A tyrosine on a β-strand, with acidic side chains, a tryptophan and an arginine-bearing loop nearby, marks the binding site on this target, a NimA-like FMN-containing flavoprotein from Nocardioides. The binder is a helical miniprotein of 92 residues. All structures and binding outcomes here come from computation, and none has been measured.

Target sequence: MEELDAGECWRLLGEAAVGRLAWCEADGPVLIPVNHAVADGVLLLRTAPWTSLVTHVDDSPVAYEVDGSDPGTRTGWSVLVRGRAEVSYAADRHASDSHAPDPWPDPWPDRSHAALVRIHPDEVAGRRLTR

Starting binder: SNVENLTLEEMIEEYKKSIEEAKELLKNHRDELTDEEIEELEDLIEVLEDQLEDLKEMEEEEEERLKIFKMMFLGGRRILNRIIRRARARAQ

Predicted starting complex, target first:
């Protein structure tokens, strides 16, 4: 097992498209899979505005985890980001979103907007396992 | 929360109050906000107004849909409250 440096962690985060976002609610932790993108050391997520994520994570600590494997070398890796989330609403469906699309359906008329989540990292840690 | 028990008519009123609060903040306290916060607030107002318009067209029998509007309201409320808290902290 090998620790990854920060540069390698961010490279792996940027290559991955899906991770797991975790936060705490009053009755316990919640963890969901989400698509993400990376820009300038910040994790970017887009989600439906009617999720409990939007009501709980703004201005609060969160964790984000990505993992993967390389079948050719039979190695596994994981990256954990701990940071602070900030939520904003996307007001215009023409607003640029070059990141992975939000997979959740929008149950509203076309005027409904997505929620954007930025995770500002406090800690980034990664590990690599070899067979 | 208190929101969970509100009727459709009461939720419409809560949306209106929050939109007005956000507009008043932009109108009367703009110099207390960062440029990023101003943009966030403008976007929030637009989204809340769109949600309110949809809410006004809803029927009382749509209980599950009303729950969704309640969740979106709480999300918007949290964003607005954070903007206000940070502006007040900078003033002190």
């Amino acid at each position: 097992m090998e620790e990854l440096d920060a540069g390698e962690c961010w490279r792996l985060l940027g290559e991955a498209a899906v991770g797991r976002l975790a936060w705490c609610e009053a009755d316990g932790p919640v963890l969901i899979p989400v698509n993400h993108a990376v820009a300038d050391g910040v994790l970017l997520l887009r989600t439906a505005p009617w999720t409990s994520l939007v009501t709980h994570v703004d201005d609060s600590p969160v964790a984000y985890e990505v993992d993967g494997s390389d079948p050719g070398t039979r190695t596994g890796w994981s990256v954990l980001v701990r940071g602070r989330a900030e939520v904003s609403y996307a007001a215009d469906r023409h607003a640029s979103d070059s990141h992975a699309p939000d997979p959740w359906p929008d149950p509203w008329p076309d005027r409904s907007h997505a929620a954007l989540v930025r995770i500002h990292p406090d800690e980034v840690a990664g590990r690599r396992l070899t067979r | 929360s208190n929101v969970e028990n509100l009727t459709l008519e009461e939720m419409i009123e809560e949306y209106k109050k929050s939109i007005e609060e956000a507009k008043e903040l932009l109108k009367n306290h703009r110099d207390e906000l960062t440029d990023e916060e101003i943009e966030e607030l403008e976007d929030l107002i637009e989204v809340l107004e769109d949600q309110l318009e949809d809410l006004k067209e809803m029927e009382e029998e749509e209980e599950e849909r009303l729950k969704i509007f309640k969740m979106m309201f709480l999300g918007g409320r949290r964003i607005l409250n954070r903007i206000i808290r940070r502006a007040r902290a900078r003033a002190q």

Two binder helices face the site. On helix 2, Leu44 and Val47 rest against target Tyr89, while Asp50 and Asp54 reach target His113 and Arg111. On helix 3, Met72 and Ile79 provide nonpolar contacts, and a row of arginines meets target Asp58, Asp59 and Glu86. Each variant is built from and compared with the reference, the best design so far.

## Variant 1: I79Y

The predicted effect of I79Y is strongly negative. Binder Ile79 lies against target Val87, Ser88 and Tyr89, and with tyrosine in its place no reliable complex emerges. The ring is probably too large for the space against this strand.

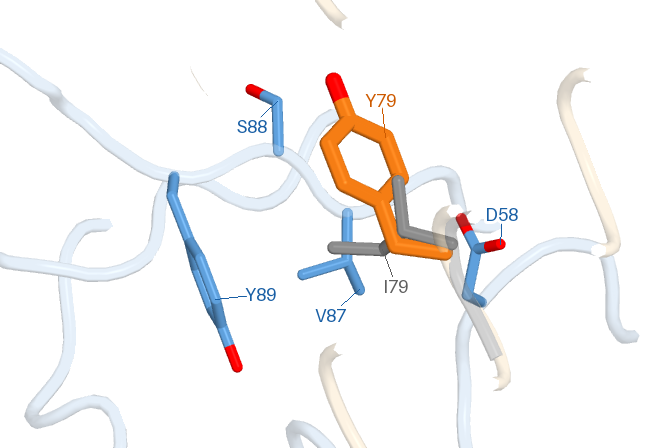
I79Y laid onto the reference pose, with the old side chain gray, the new one orange, and target Asp58, Val87, Ser88 and Tyr89 blue. Here and below, any dashes link polar atoms that lie close in one sampled model; a bond that most other predictions lack is treated as absent in the text.

## Variant 2: F69E

With F69E, the design is expected to be a stronger binder and becomes the reference. Neither side chain at this helix 3 position touches the target consistently. Elsewhere, binder Met71 gains contact with target Thr51 and binder Asp50 leaves target Arg111, but these shifts do not clearly explain the gain.

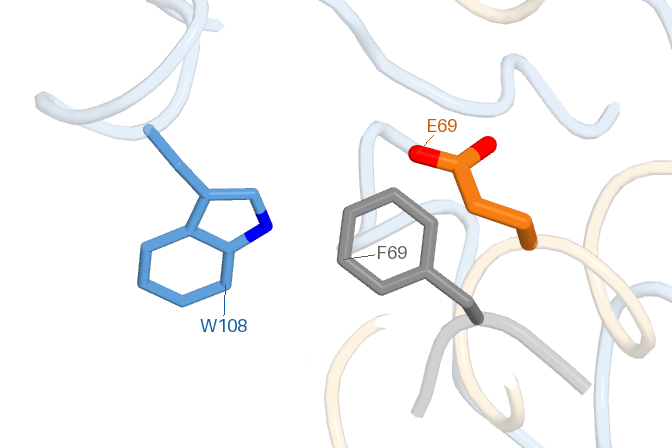
F69E shown with target Trp108.

## Variant 3: D43N/I79L

D43N/I79L has a large negative predicted effect. Binder Asp43 normally touches target Ala91, and binder Ile79 touches target Val87 and Ser88, but the variant cannot be placed with confidence. Leucine branches differently from isoleucine and may fit the strand poorly, although neither swap is tested alone.

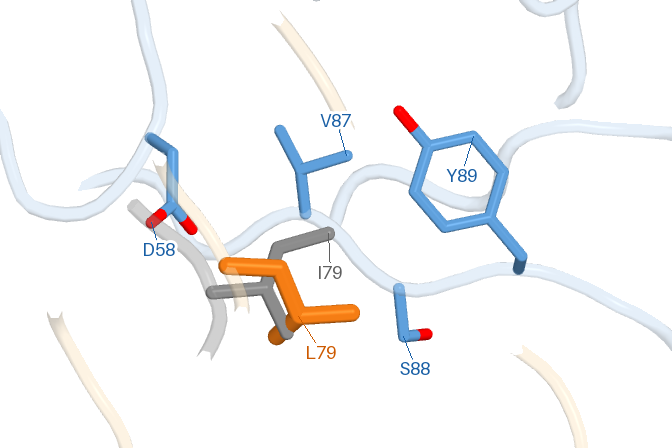
I79L beside target Asp58, Val87, Ser88 and Tyr89.

## Variant 4: G75L/R78Y

A much weaker binder is expected from G75L/R78Y. Binder Gly75 grazes target Val54, Thr55 and Tyr89, while binder Arg78 hydrogen-bonds to the backbone of target His56 and Asp58. No convincing arrangement survives the swaps. Leucine may crowd a close approach of helix 3, tyrosine may fail to replace arginine's hydrogen bonds, or both.

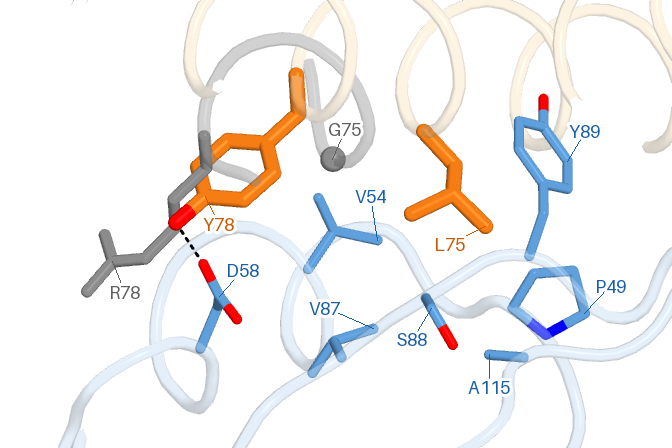
G75L and R78Y with target residues including Val54, Asp58 and Tyr89.

## Variant 5: E46L/R82K

For E46L/R82K, the predicted effect is negative. Binder Leu46 touches target Ala91 as glutamate does. Binder Lys82 keeps arginine's links to target Asp58 and Val87, and trades contact with target Asp59 for a salt bridge to target Glu86. Binder Arg85 also loses its bridge to that aspartate, so the rearranged charge network may be the cost.

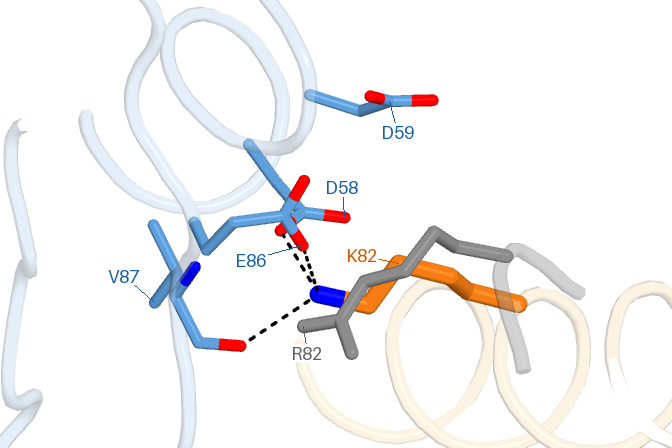
R82K among target Asp58, Asp59, Glu86 and Val87.

## Variant 6: D43N/V47Y

The predicted effect of D43N/V47Y is positive, and both swaps are carried forward. Binder Asn43 keeps the contact with target Ala91. Binder Tyr47 retains valine's contacts with target Tyr89 and His113 and reaches target Pro49 in place of Ala91. The ring may fill this space better, though the credit cannot be divided. The presence of D43N here also points to I79L as the likelier problem in variant 3.

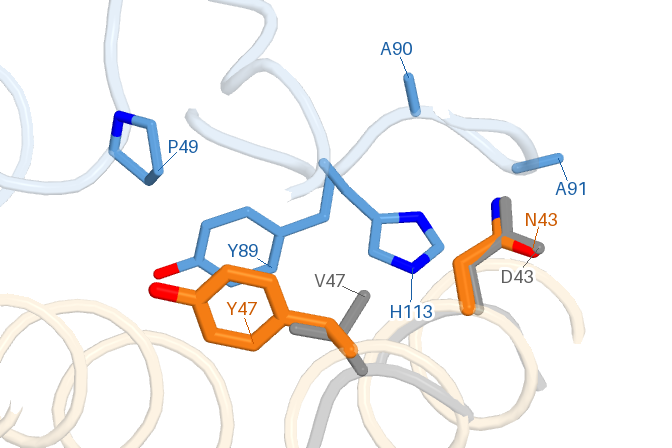
D43N and V47Y with target Pro49, Tyr89, Ala90, Ala91 and His113.

## Variant 7: L44A/Q51Y

L44A/Q51Y is expected to be a far weaker binder. In the reference, binder Leu44 leans on target Tyr89 and binder Gln51 skims target Arg111 and Ser112, whereas the variant has no dependable placement. Alanine may leave a gap, and tyrosine may crowd the loop.

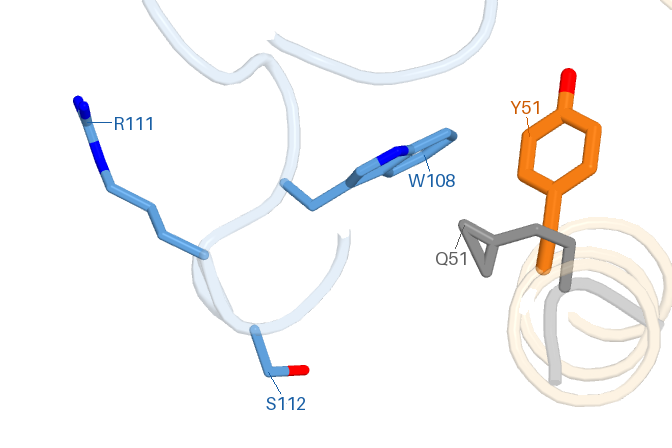
Q51Y near target Trp108, Arg111 and Ser112.

## Variant 8: R78K/I79P

R78K/I79P produces a strongly negative predicted effect. Binder Arg78 ordinarily holds target Asp58, with binder Ile79 against target Val87 and Tyr89, but now the whole complex is uncertain. Proline lacks a backbone amide hydrogen and probably distorts helix 3, while lysine offers less hydrogen bonding than arginine.

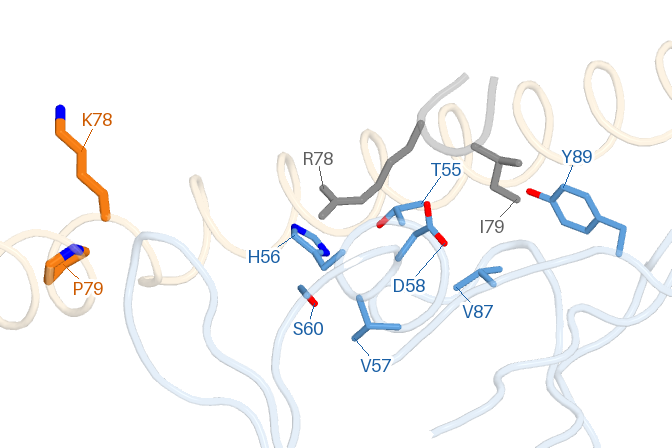
R78K and I79P laid onto the reference pose, near target His56, Asp58, Val87 and Tyr89.

## Variant 9: D54W

The single swap D54W is expected to give a much weaker binder. Binder Asp54 touches target Pro109 and forms a salt bridge with target Arg111. Tryptophan instead lies against target Trp108 and Arg111, and this aromatic contact apparently suits the loop less well than a small, charged side chain.

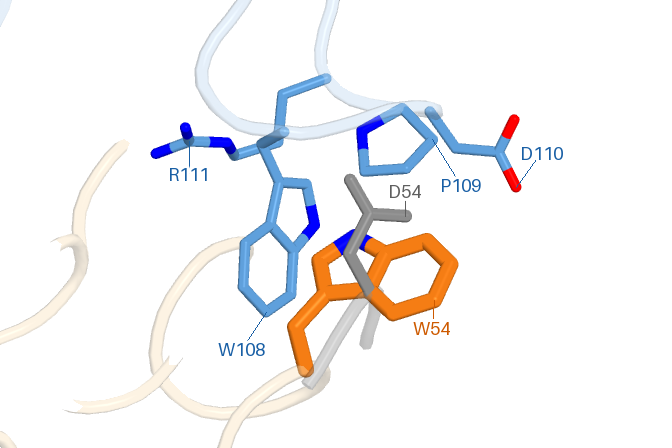
D54W beside target Trp108, Pro109, Asp110 and Arg111.

## Variant 10: E46M/D50Q

E46M/D50Q has a negative predicted effect. Both original acids contact target His113, and binder Asp50 also pairs with target Arg93. Binder Met46 finds no lasting partner, Gln50 touches only target Arg111, and binder Tyr47 loses the histidine too. These basic target loops seem to prefer acidic neighbours.

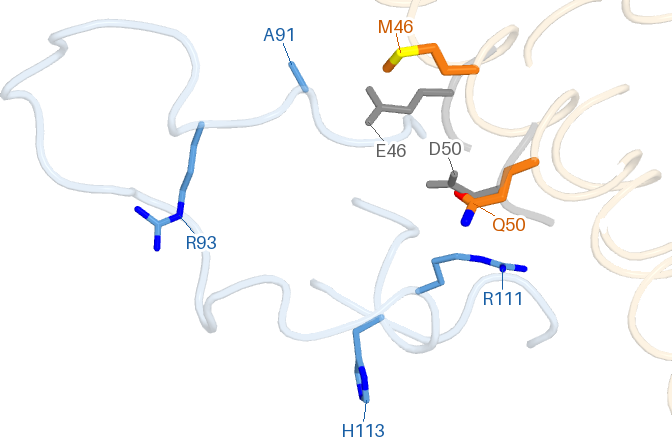
E46M and D50Q with target Ala91, Arg93, Arg111 and His113.

## Variant 11: E40D/M71Q

A stronger binder is expected from E40D/M71Q, which becomes the reference. Binder Glu40 sits near the like charge of target Glu86, whereas the shorter Asp40 touches target Ser88 and forms a salt bridge with target Arg118. Binder Glu36 now pairs with that arginine as well. At binder position 71, contact moves from target Trp50 to Thr51. Better charge pairing is a plausible cause, though either swap could contribute.

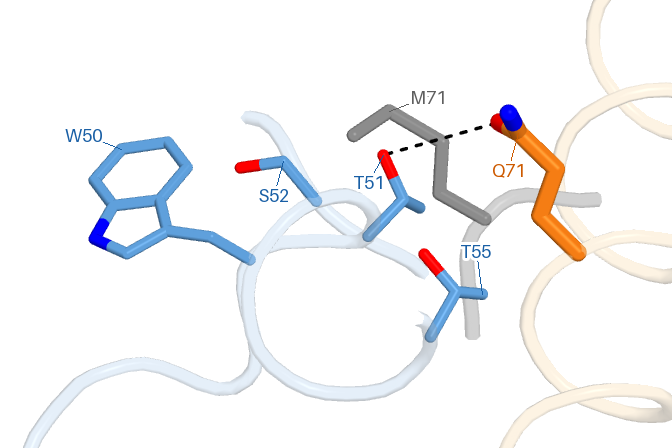
M71Q near target Trp50, Thr51, Ser52 and Thr55.

## Variant 12: Y47S

For Y47S, the predicted effect is strongly negative. Serine still touches target Tyr89 but loses the ring's contact with target His113, and binder Glu57 loses a salt bridge to target Arg111. A small polar group may be poorly suited to this packing position.

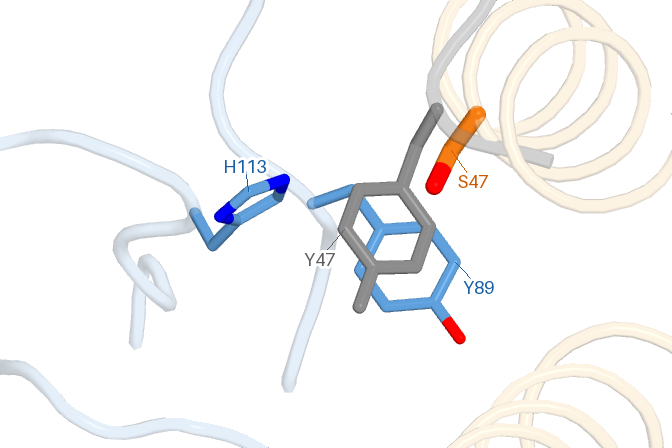
Y47S with target Tyr89 and His113.

## Variant 13: N43K/R86Y

N43K/R86Y is expected to be a weaker binder. Binder Asn43 hydrogen-bonds to the backbone of target Tyr89, and binder Arg86 bridges target Asp59 and Glu86. The variant docks differently, with Lys43 on target Pro49 and Tyr86 just brushing target Asp27. Losing those polar anchors may allow the shift.

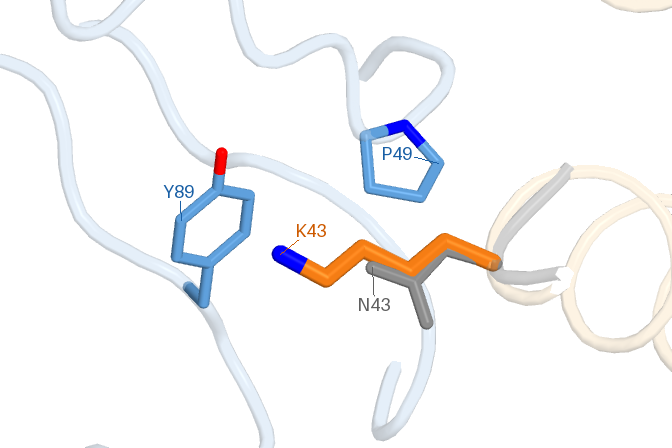
N43K with target Pro49 and Tyr89, the old binder laid onto the new pose.

## Variant 14: Y47A/N81D

The predicted effect of Y47A/N81D is roughly neutral, and the reference stays. Alanine, like tyrosine, contacts target Tyr89 and His113, while binder position 81 has no regular partner before or after. Unless N81D compensates, a ring at position 47 is dispensable, suggesting that serine's drawback is polarity more than size.

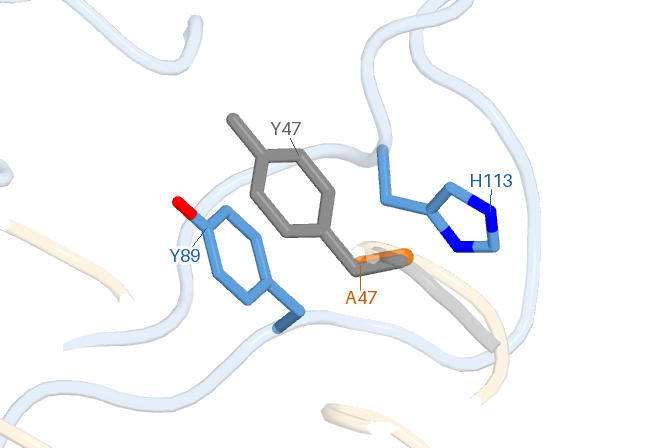
Y47A with target Tyr89 and His113.

## Variant 15: Q51W

Q51W yields what is expected to be a weaker binder. Binder Gln51 only grazes target Arg111, and tryptophan settles against nothing. Binder Leu44 also loses target Tyr89, and the contacts of binder Asp40 and Asn43 rearrange, so the added bulk may disturb how helix 2 sits.

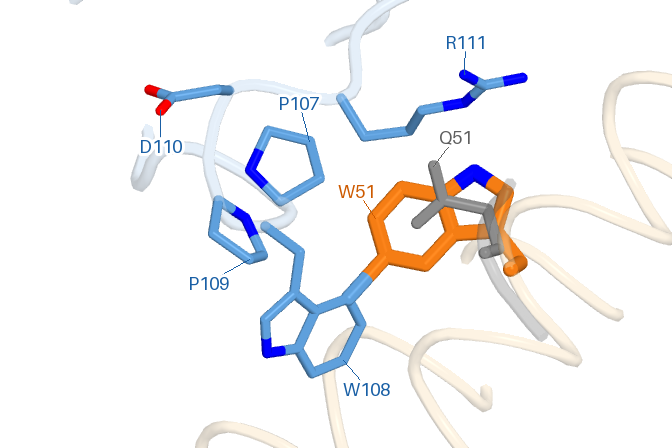
Q51W beside the target segment from Pro107 to Arg111.

## Variant 16: E46D/R86N

A large negative effect is predicted for E46D/R86N. Neither new side chain holds a target contact. Binder Glu46 has only glancing contacts to lose, but binder Arg86 gives up salt bridges to target Asp59 and Glu86, making R86N the likelier cause.

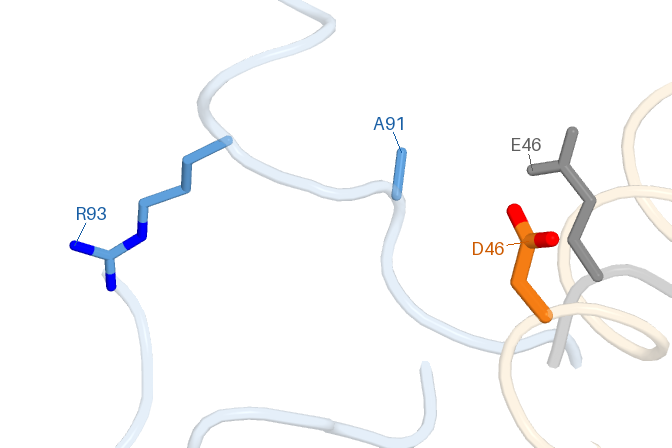
E46D near target Ala91 and Arg93.

## Variant 17: D54Y/M72D

With D54Y/M72D, the design is expected to be a far weaker binder. Binder position 54 exchanges light contact with target Pro109 and Arg111 for packing against target Trp108. Binder Met72 covers target Pro49 and Val54, whereas aspartate hydrogen-bonds to target Thr51. A charge beside that nonpolar patch is probably costly, and variant 9 suggests the aromatic swap may hurt too.

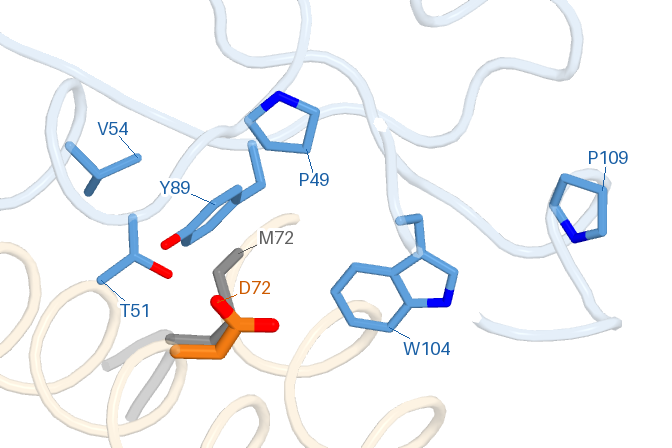
M72D with target residues including Pro49, Thr51 and Val54.

## Variant 18: L44H

The predicted effect of L44H is strongly negative. Leucine rests on target Tyr89, but histidine meets target Trp50 in a different docking arrangement. The polar ring probably cannot supply the hydrophobic contact that helps position helix 2.

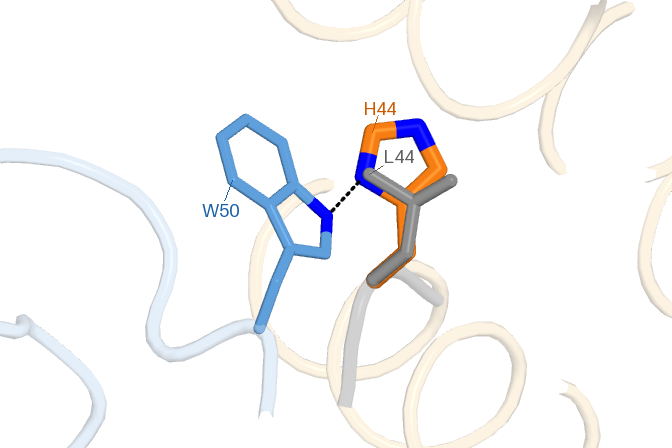
L44H with target Trp50, the old binder laid onto the new pose.

## What the target favors

The best design overall is variant 11, carrying E40D/D43N/V47Y/F69E/M71Q. It is expected to be a much stronger binder than the starting design, and its interface is modelled with confidence.

Final binder: SNVENLTLEEMIEEYKKSIEEAKELLKNHRDELTDEEIEDLENLIEYLEDQLEDLKEMEEEEEERLKIEKQMFLGGRRILNRIIRRARARAQ

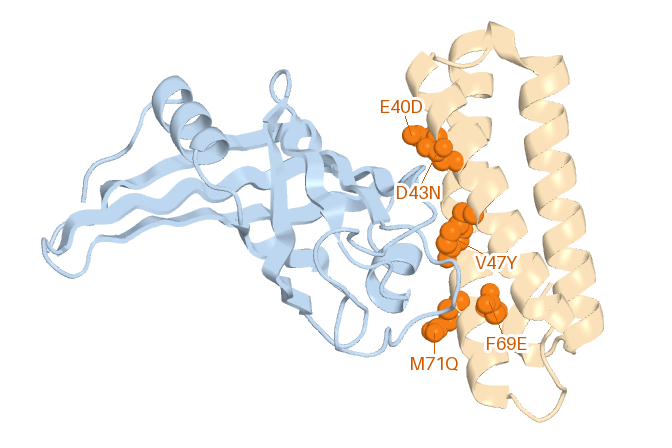
The final complex, with the target pale blue, the binder pale orange, and side chains that differ from the start as orange spheres.

The predictions favor a closely fitted nonpolar centre around target Tyr89, Val87, Pro49 and Val54, supplied by binder Leu44, Met72 and Ile79. Binder position 47 accepts tyrosine, and apparently alanine, but fares poorly as serine.

Around that centre, they favor complementary charges. Binder Arg78, Arg82 and Arg86 face target Asp58, Asp59 and Glu86. Binder Glu36 and Asp40 pair with target Arg118, while binder Asp50, Asp54 and Glu57 line the loop bearing target Arg111 and His113. Binder Asn43 adds a hydrogen bond to the target backbone.

The predictions disfavor replacing binder Ile79, placing aromatic bulk at binder positions 51 or 54, making positions 44 or 72 polar, and replacing those interface arginines. Evidence for positions 44, 47, 51, 54 and 79 includes single swaps, whereas the advice on Met72 and the arginines rests on paired swaps and is less certain.